The starting design is an antibody Fv directed at a bacterial transposase IS200-like domain-containing protein.

Target: MPGPLHFSRRNLPHFRLDGASYFITWRLHPTQKELSETERDGVVAILRRFEGHRYRLHGYVVMNDHVHVMVEAVEPWRLHQILHSWKSFSAYTLQRRYGRLGSVWQDESFDRVIRDEAEYAEKRTYILNNPAKRWPNMAGYPWVWAVGE

Starting design: VH: DVQLQESGPSLVKPSQTLSLTCSVTGDSVADGLNSWIRKFPGNRLEYMGYVMDEDQTGYNPSLKSRISITRDTSKNQYYLDLNSVTTEDTATYYCANGPLHYWGQGTLVTVSA VL: DIVLTQSPATLSVTPGNSVSLSCRASQSIGTSLHWYQQKSHESPRLLIKFASTLESGIPSRFSGSGSGTDFTLSINSVETEDFGMYFCQQTKKSNYTFGGGTKLEIK

Predicted complex (target, then binder):
């Protein structure tokens, strides 16, 4: 596929080629209740906290029981530092502000490098469509976003 | 709001060590990319280096043998030590939080015999 | 190191006219290029981040464009408060580097 990614005519096409992005997934611990709407607001705020300073977000979705993020780290910050910060601070916030007990997130997270434009478009579409796949009749899901949307 | 404030001597003799302190409020040095930047006469800016999580450092190669950047998270401060200064180290020194956003007001350090 | 070359070194302009300042990188840096203004006796002030994103509180007469190696800062209808130094900075690699600056001065 030539040139920049084709999410829509509003998308940010060819800067993708010069930067490494990662697709990341982590999940609630099995002992935890699903995230409430106010808790999802909190997680989104935490994902955005250091955008432009430590990382650039390309997209995210905060589902009822898991999170997907597309992200590019800003050197010298490394991906594992960014992910650790997100999980630790959100767990603390969910425990202290929202009363959760015990381990909030599973220890294991999935991450992979996005290697080319086709994979970038695929993961972007996956993130944007995740709510509709889970809840086919839902109109408007607030806790999803990607560049160009 | 995050604020950074440089402090230290304004005059240093050649061959001595230049030591500066950055005091940070509104954010934590433990979480920061705690940076030093200097501006020479003639308006050239030079990124000097940083200290971050786990006391990880990175230094400008031109300064690597002379520079040390350290932090004290209990005081929410970080420090610059530049050894063996010469008149060419005369500059305004800034502390800065990360690559983009919060700069201190800067402190002029003159190196003169 | 990634070298940033700014041109021109000095740009004389009558207030009300528009100008463009150039920054060229020695290798591709994507959009990891930022623009600062520094007036006499002040700290650098971020104007544009990531090549084209206007920082909050910066007047809309400032804009940025470019990617890869060639970048432009544009100022529509220069005002007297805009005179001073302008620097580009790259954050693609952690030994961050600055351009040599463009002095914007009254004609």
């Amino acid at each position: 596929m030539p040139g920049p990614l084709h999410f829509s005519r509003r998308n940010l096409p060819h800067f993708r080629l010069d930067g490494a992005s990662y697709f990341i997934t982590w999940r609630l611990h099995p002992t935890q209740k699903e995230l409430s709407e106010t808790e999802r607001d909190g997680v989104v705020a935490i994902l955005r906290r250091f955008e432009g300073h430590r990382y650039r977000l390309h997209g995210y979705v905060v589902m009822n029981d898991h999170v997907h993020v597309m992200v590019e780290a800003v050197e010298p910050w490394r991906l594992h530092q960014i992910l650790h910060s997100w999980k630790s601070f959100s767990a603390y916030t969910l425990q202290r502000r929202y009363g959760r007990l015990g381990s909030v997130w599973q220890d294991e997270s999935f991450d992979r490098v996005i290697r080319d434009e086709a994979e970038y478009a695929e993961k972007r579409t996956y993130i944007l469509n995740n709510p509709a796949k889970r809840w086919p009749n839902m109109a408007g899901y607030p806790w999803v976003w990607a560049v160009g949307e | 709001d995050v604020q950074l404030q440089e402090s230290g001597p304004s005059l240093v003799k050649p061959s001595q060590t230049l030591s500066l302190t950055c005091s940070v409020t509104g954010d934590s040095v433990a979480d920061g990319l705690n940076s030093w930047i200097r501006k020479f006469p003639g308006n050239r800016l030079e990124y000097m280096g940083y200290v971050m999580d786990e006391d990880q450092t990175g230094y400008n190669p031109s300064l690597k043998s002379r520079i040390s950047i350290t932090r004290d998270t209990s005081k929410n401060q970080y420090y610059l030590d530049l050894n063996s200064v010469t008149t060419e180290d005369t500059a305004t020194y800034y502390c800065a939080n990360g690559p983009l956003h919060y700069w201190g007001q800067g402190t002029l350090v003159t190196v003169s015999a | 190191d990634i070298v940033l070359t700014q041109s021109p070194a000095t740009l004389s302009v009558t207030p009300g006219n528009s100008v463009s300042l150039s920054c060229r990188a020695s290798q591709s840096i994507g959009t990891s290029l930022h623009w600062y203004q520094q007036k006499s006796h002040e700290s650098p002030r971020l104007l544009i981040k990531f090549a084209s994103t206007l920082e909050s509180g910066i007047p809309s007469r400032f804009s940025g464009s470019g990617s890869g190696t060639d970048f432009t800062l544009s100022i529509n209808s220069v005002e007297t408060e805009d005179f001073g130094m302008y620097f580009c900075q790259q954050t693609k690699k952690s030994n961050y580097t600055f351009g040599g600056g463009t002095k914007l001065e009254i004609k």

Binder residues carry the prefix HC (heavy chain) or LC (light chain), and unprefixed residues are the target's. Numbering is sequential along each chain. All structures and binding changes are computed, not measured.

The binder sits mainly on target loops. HC Leu33, HC Tyr50 and HC Met52 cover the Pro76–Trp77 patch, HC His101 rests against His53, and the HC Asp31 backbone hydrogen-bonds to Arg54. LC Phe50 lies over Gly52 and Arg56. Light-chain hydrogen bonds reach Asp18 (LC Ser28, LC Lys92), Arg56 (LC Thr31) and Glu75 (LC Ser94, LC Tyr96).

## Round 1

LC Thr31Ser shortens the residue bonded to Arg56, and LC Ser94Gly strips one that touches Glu75 and Pro76. Per the model, the pair probably lowers affinity sharply. No reliable pose emerges. Lost packing and a looser loop are plausible causes, and the starting design remains the running best.

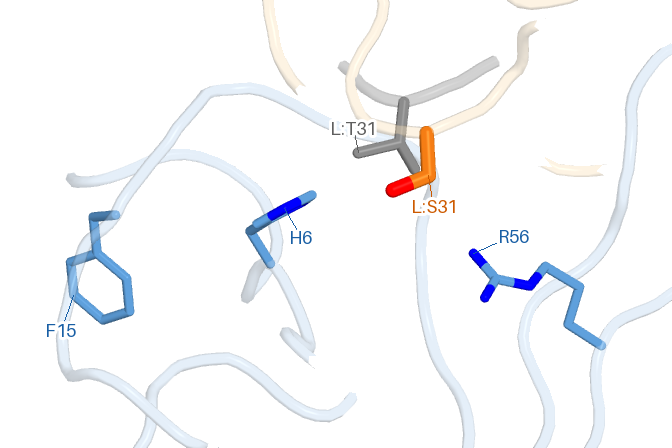
LC Thr31Ser near His6, Phe15 and Arg56, with the old side chain gray, the new one orange and target residues blue. Only one of the repeated predictions is pictured each time, with dashes for its possible hydrogen bonds; only those that persist from model to model count as bonds in the text.

## Round 2

HC Asp53Leu replaces a CDR-H2 residue that only grazes Trp77. The variant is predicted to bind better and becomes the running best. Leucine packs against Trp77 and Gln81, while HC Asp31 gains a salt bridge to Arg54. A nonpolar side chain likely suits the indole ring better than a carboxylate, which is costly to shield from water.

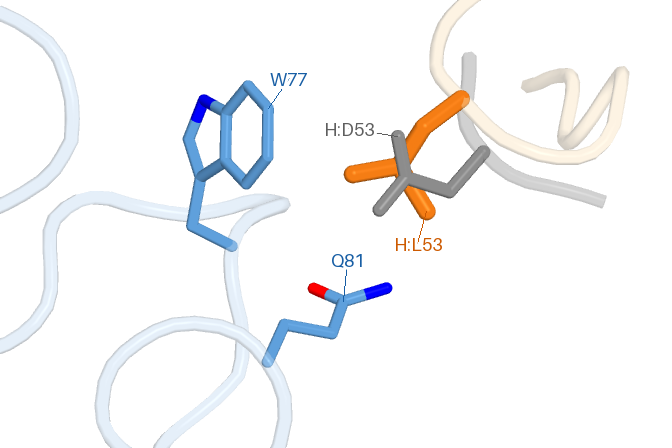
HC Asp53Leu with Trp77 and Gln81.

## Round 3

HC Asp31Glu lengthens a residue salt-bridged to Arg49 and Arg54, while LC Phe50Thr removes the ring covering Gly52, Arg56 and Val74. The binder may well hold the target far less avidly, and both mutations are dropped. The model cannot place it with confidence. Threonine probably cannot cover the same surface, though the glutamate may also contribute.

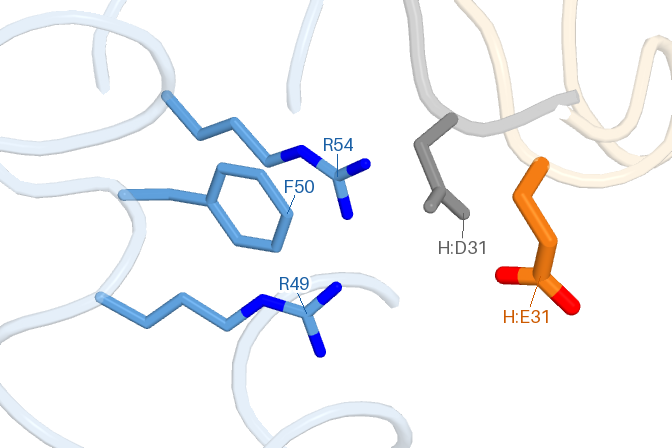
HC Asp31Glu with Arg49, Phe50 and Arg54.

## Round 4

HC Pro99Asn alters a CDR-H3 residue lying against Gly52 and His53, and LC Thr91Asn alters one with no steady contact. The pair is expected to improve binding, and both join the running best. HC Asn99 hydrogen-bonds to the His53 backbone, LC Asn91 brushes Val74 and Glu75, and the HC Asp31 salt bridges lapse. The new hydrogen bond is a plausible source of the gain, but neither mutation is tested alone.

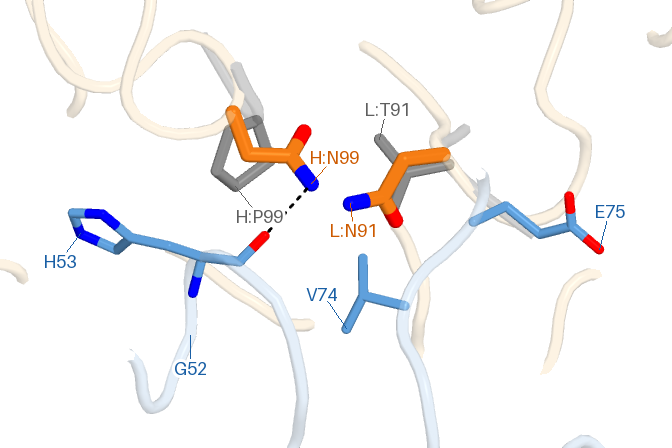
HC Pro99Asn and LC Thr91Asn with Gly52, His53, Val74 and Glu75.

## Round 5

HC Leu53Gly removes the side chain against Trp77 and Gln81, and LC Phe50Leu changes the cover over Gly52, Arg56 and Val74. The predicted effect is greatly reduced binding, so neither is kept. No dependable pose is found, perhaps because both chains give up nonpolar surface at once.

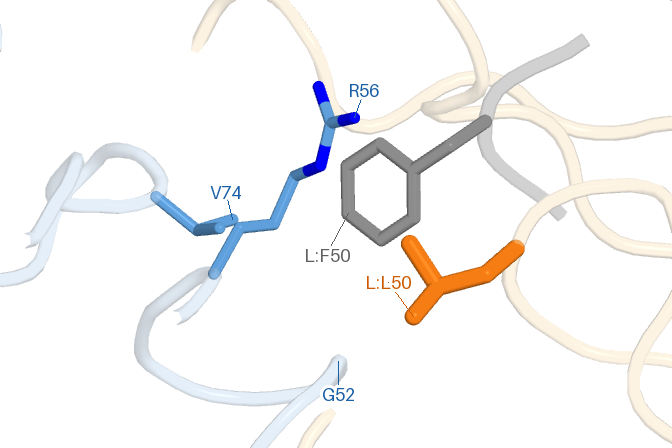
LC Phe50Leu with Gly52, Arg56 and Val74.

## Round 6

HC Tyr50Trp and HC His101Tyr enlarge the rings touching Pro76 and His53, respectively. Per the model, affinity probably stays about the same, and the running best stands. Tryptophan still meets Pro76, and tyrosine also reaches Gly52. Losses elsewhere, including hydrogen bonds from HC Gln56 to Gln81 and LC Lys92 to Asp18, may offset any benefit.

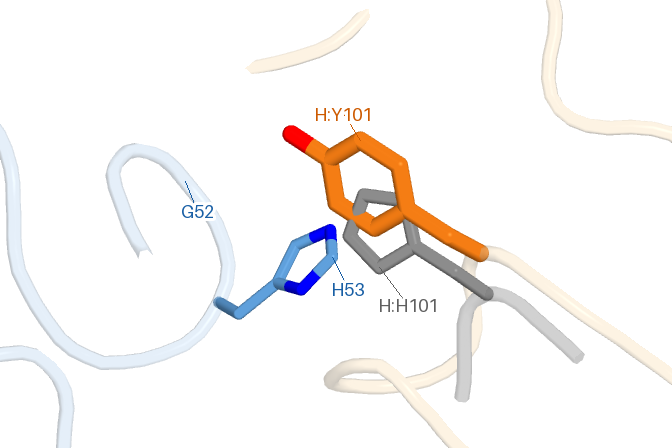
HC His101Tyr with Gly52 and His53.

## Round 7

HC Gly98Leu and LC Ile29Lys change residues at the fringes of His53 and Asp18, respectively. The variant is predicted to bind much worse and is discarded. Both new side chains only skim the target, while LC Lys92 loses its bond to Asp18 and LC Ser94 leaves Pro76. Bulk at a glycine, or charge at a position that usually anchors CDR-L1, could distort the loops.

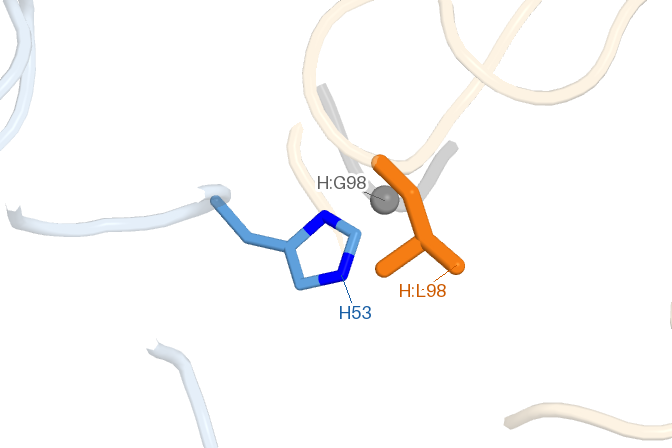
HC Gly98Leu with His53.

## Round 8

HC Tyr102Ile replaces a ring resting on His53, and LC Ile29Thr changes the residue just touching Asp18. The binder may well hold the target less avidly, so both are set aside. HC Ile102 makes no lasting contact, and LC Thr29 remains marginal. Lost packing on His53 or weaker support for CDR-L1 could be responsible.

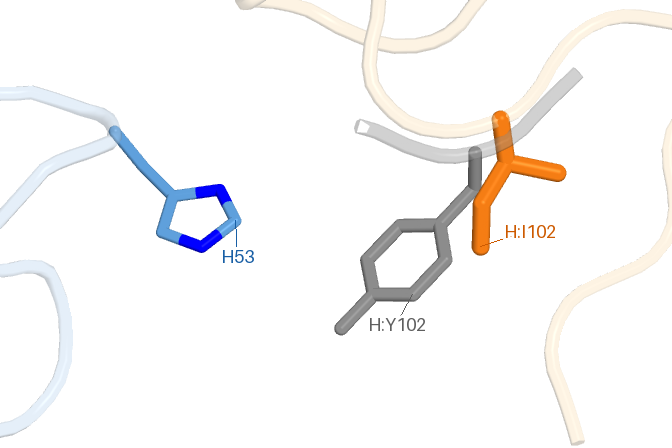
HC Tyr102Ile with His53.

## Round 9

HC Leu53Met changes the contact with Trp77 and Gln81, and HC Gly98Ser adds a hydroxyl at the edge of His53. The pair is expected to weaken binding and is not retained. Methionine keeps both partners, serine hydrogen-bonds to His53, and LC Thr31 gains a bond to Asp18. These contacts do not explain the decline.

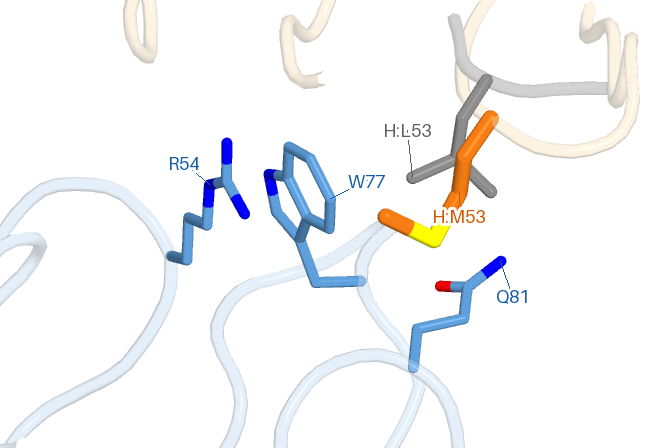
HC Leu53Met with Arg54, Trp77 and Gln81.

## Round 10

HC His101Tyr now appears alone, replacing the imidazole against His53. The prediction is essentially unchanged binding, so histidine stays. Tyrosine touches both Gly52 and His53, and the HC Gly98 backbone bonds to His53. Either ring appears adequate here.

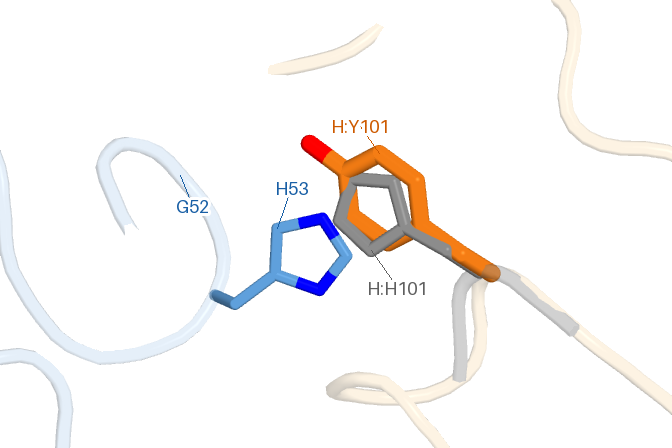
HC His101Tyr with Gly52 and His53.

## Round 11

HC Leu53Phe puts a ring beside Trp77 and Gln81, while LC Phe50Val removes the one over Gly52, Arg56 and Val74. Per the model, affinity probably falls steeply, and neither is adopted. The binder's placement is uncertain. Threonine, leucine and valine at LC 50 all accompany this result, suggesting that the flat ring matters, although each comes with another mutation.

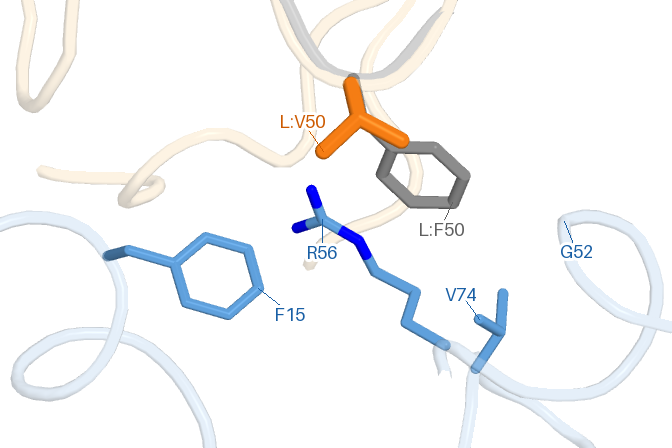
LC Phe50Val with Phe15, Gly52, Arg56 and Val74, the variant superimposed on the earlier design's pose.

## Round 12

HC Asp31Gly removes the side chain of a residue whose backbone bonds to Arg54. The variant is predicted to bind about equally well, leaving the running best unchanged. Glycine keeps the backbone bond, which suggests that the carboxylate is dispensable in this design.

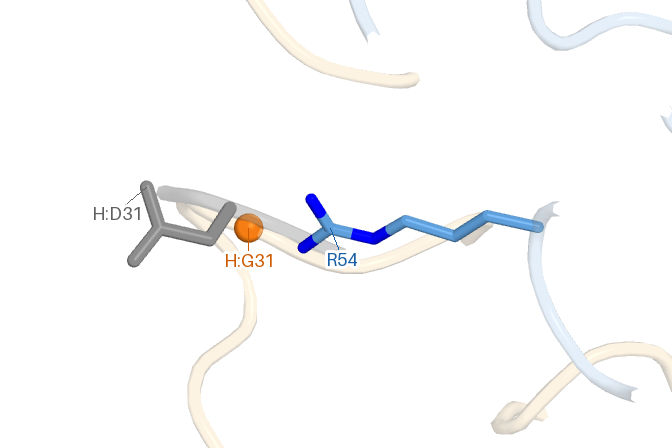
HC Asp31Gly with Arg54.

## Round 13

HC Asp31Asn neutralizes the same residue beside Arg54, and LC Lys92Arg replaces the lysine bonded to the Asp18 backbone. The binder may well hold the target less avidly, and the pair is dropped. Asparagine retains the backbone bond, but arginine merely brushes Asp18, Gly19 and Glu75. Since glycine is tolerated at HC 31, the lost lysine bond is the likelier cause.

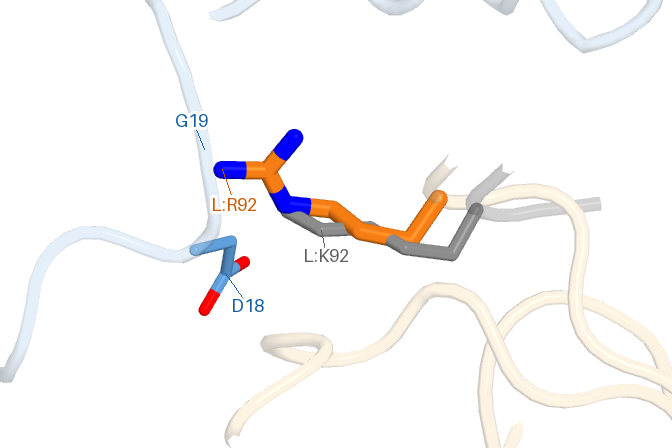
LC Lys92Arg with Asp18 and Gly19.

## Round 14

HC His101Tyr, at the His53 contact, is combined with LC Ser94Val, where serine rests on Pro76. The pair is expected to improve binding, and both enter the running best. Valine packs on Glu75 and Pro76 and bonds to Glu75 through its backbone. Tyrosine bonds to the Gly52 backbone, and HC Asp31 regains its salt bridges. Because the tyrosine alone is neutral, valine's nonpolar fit against proline probably makes the difference, possibly in concert with it.

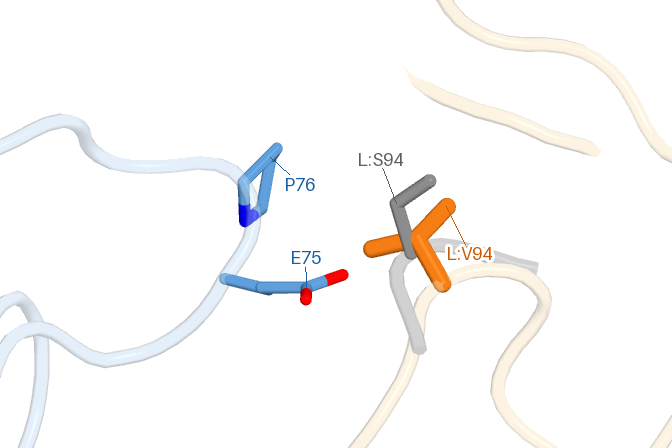
LC Ser94Val with Glu75 and Pro76.

## Round 15

LC Thr31Trp replaces the hydroxyl bonded to Arg56, and LC Lys92Glu reverses the charge bonded to the Asp18 backbone. The predicted effect is much weaker binding, so neither is kept. Tryptophan hardly reaches Arg56, glutamate pairs with Arg16 instead of Asp18, and LC Ser28 also releases Asp18. The new salt bridge apparently cannot replace the lost hydrogen bonds.

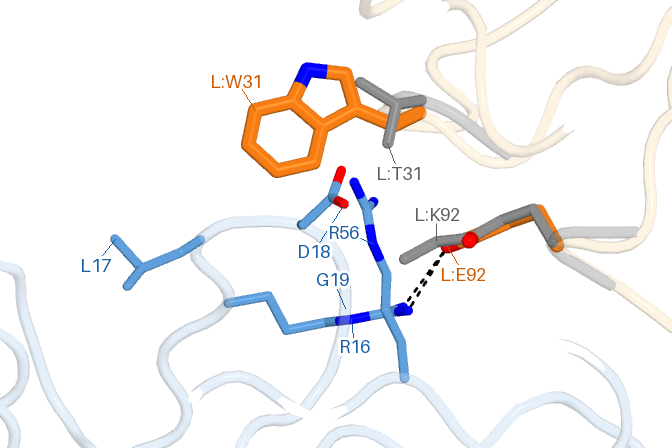
LC Lys92Glu and LC Thr31Trp with Arg16, Leu17, Asp18, Gly19 and Arg56.

## Round 16

LC Ser28Asp changes a hydrogen-bond partner of Asp18, and LC Tyr96Leu removes a side chain that packs on Glu75 and bonds to its backbone. Per the model, affinity probably drops greatly, and both are discarded. No credible pose results. Repulsion between the aspartates and loss of the tyrosine hydroxyl could each contribute.

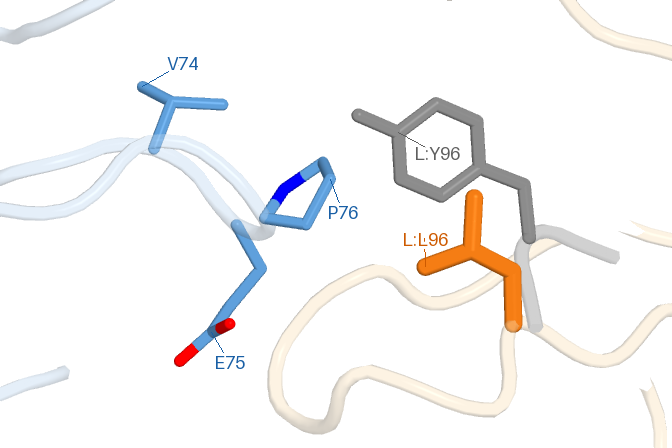
LC Tyr96Leu with Val74, Glu75 and Pro76.

## Round 17

HC Asn99Lys replaces the amide bonded to the His53 backbone. The variant is predicted to bind far worse, so asparagine stays. Lysine loses that bond, touches His53 and Val74, and reaches the Glu75 backbone. Burying a long, charged side chain probably costs more than these contacts return.

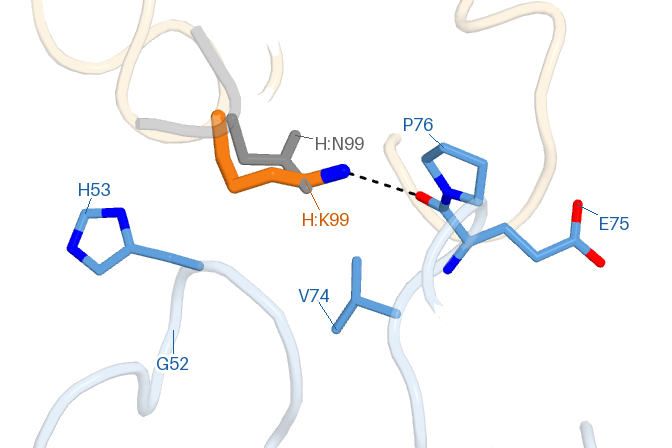
HC Asn99Lys with Gly52, His53, Val74, Glu75 and Pro76.

## The final design and the target's preferences

The overall best is the round 14 design, carrying HC Asp53Leu, HC Pro99Asn, HC His101Tyr, LC Thr91Asn and LC Ser94Val. Its interface is modelled with confidence, and it is predicted to bind far better than the starting design.

Final design: VH: DVQLQESGPSLVKPSQTLSLTCSVTGDSVADGLNSWIRKFPGNRLEYMGYVMLEDQTGYNPSLKSRISITRDTSKNQYYLDLNSVTTEDTATYYCANGNLYYWGQGTLVTVSA VL: DIVLTQSPATLSVTPGNSVSLSCRASQSIGTSLHWYQQKSHESPRLLIKFASTLESGIPSRFSGSGSGTDFTLSINSVETEDFGMYFCQQNKKVNYTFGGGTKLEIK

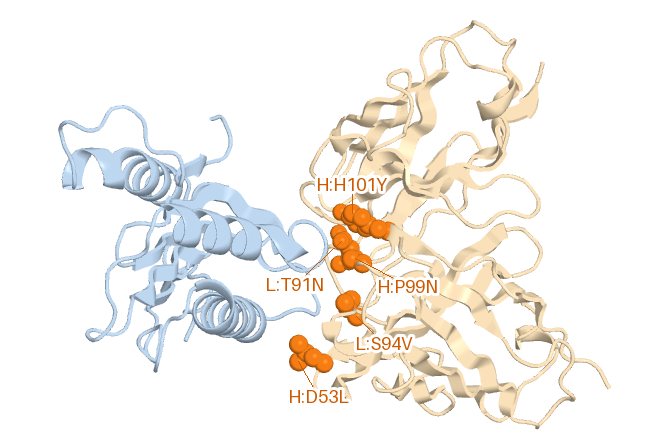
The whole final complex, with the target pale blue, the binder pale orange and side chains that differ from the start as orange spheres.

The predictions favor nonpolar cover for Pro76 and Trp77, with leucine at HC 53 and valine at LC 94 joining HC Leu33, HC Tyr50 and HC Met52. Around Gly52 and His53, they favor a compact, neutral hydrogen-bonding residue at HC 99 and rings at LC 50, HC 101 and HC 102. Around Asp18, Arg56 and Glu75, they favor keeping the hydrogen bonds of LC Ser28, LC Thr31, LC Lys92 and LC Tyr96. HC 31 appears to serve chiefly through its backbone.

The predictions disfavor lysine at HC 99 and aspartate at HC 53. On evidence from paired mutations only, they also argue against acidic residues facing Asp18, nonaromatic residues at LC 50, and replacing HC Gly98 or LC Ile29.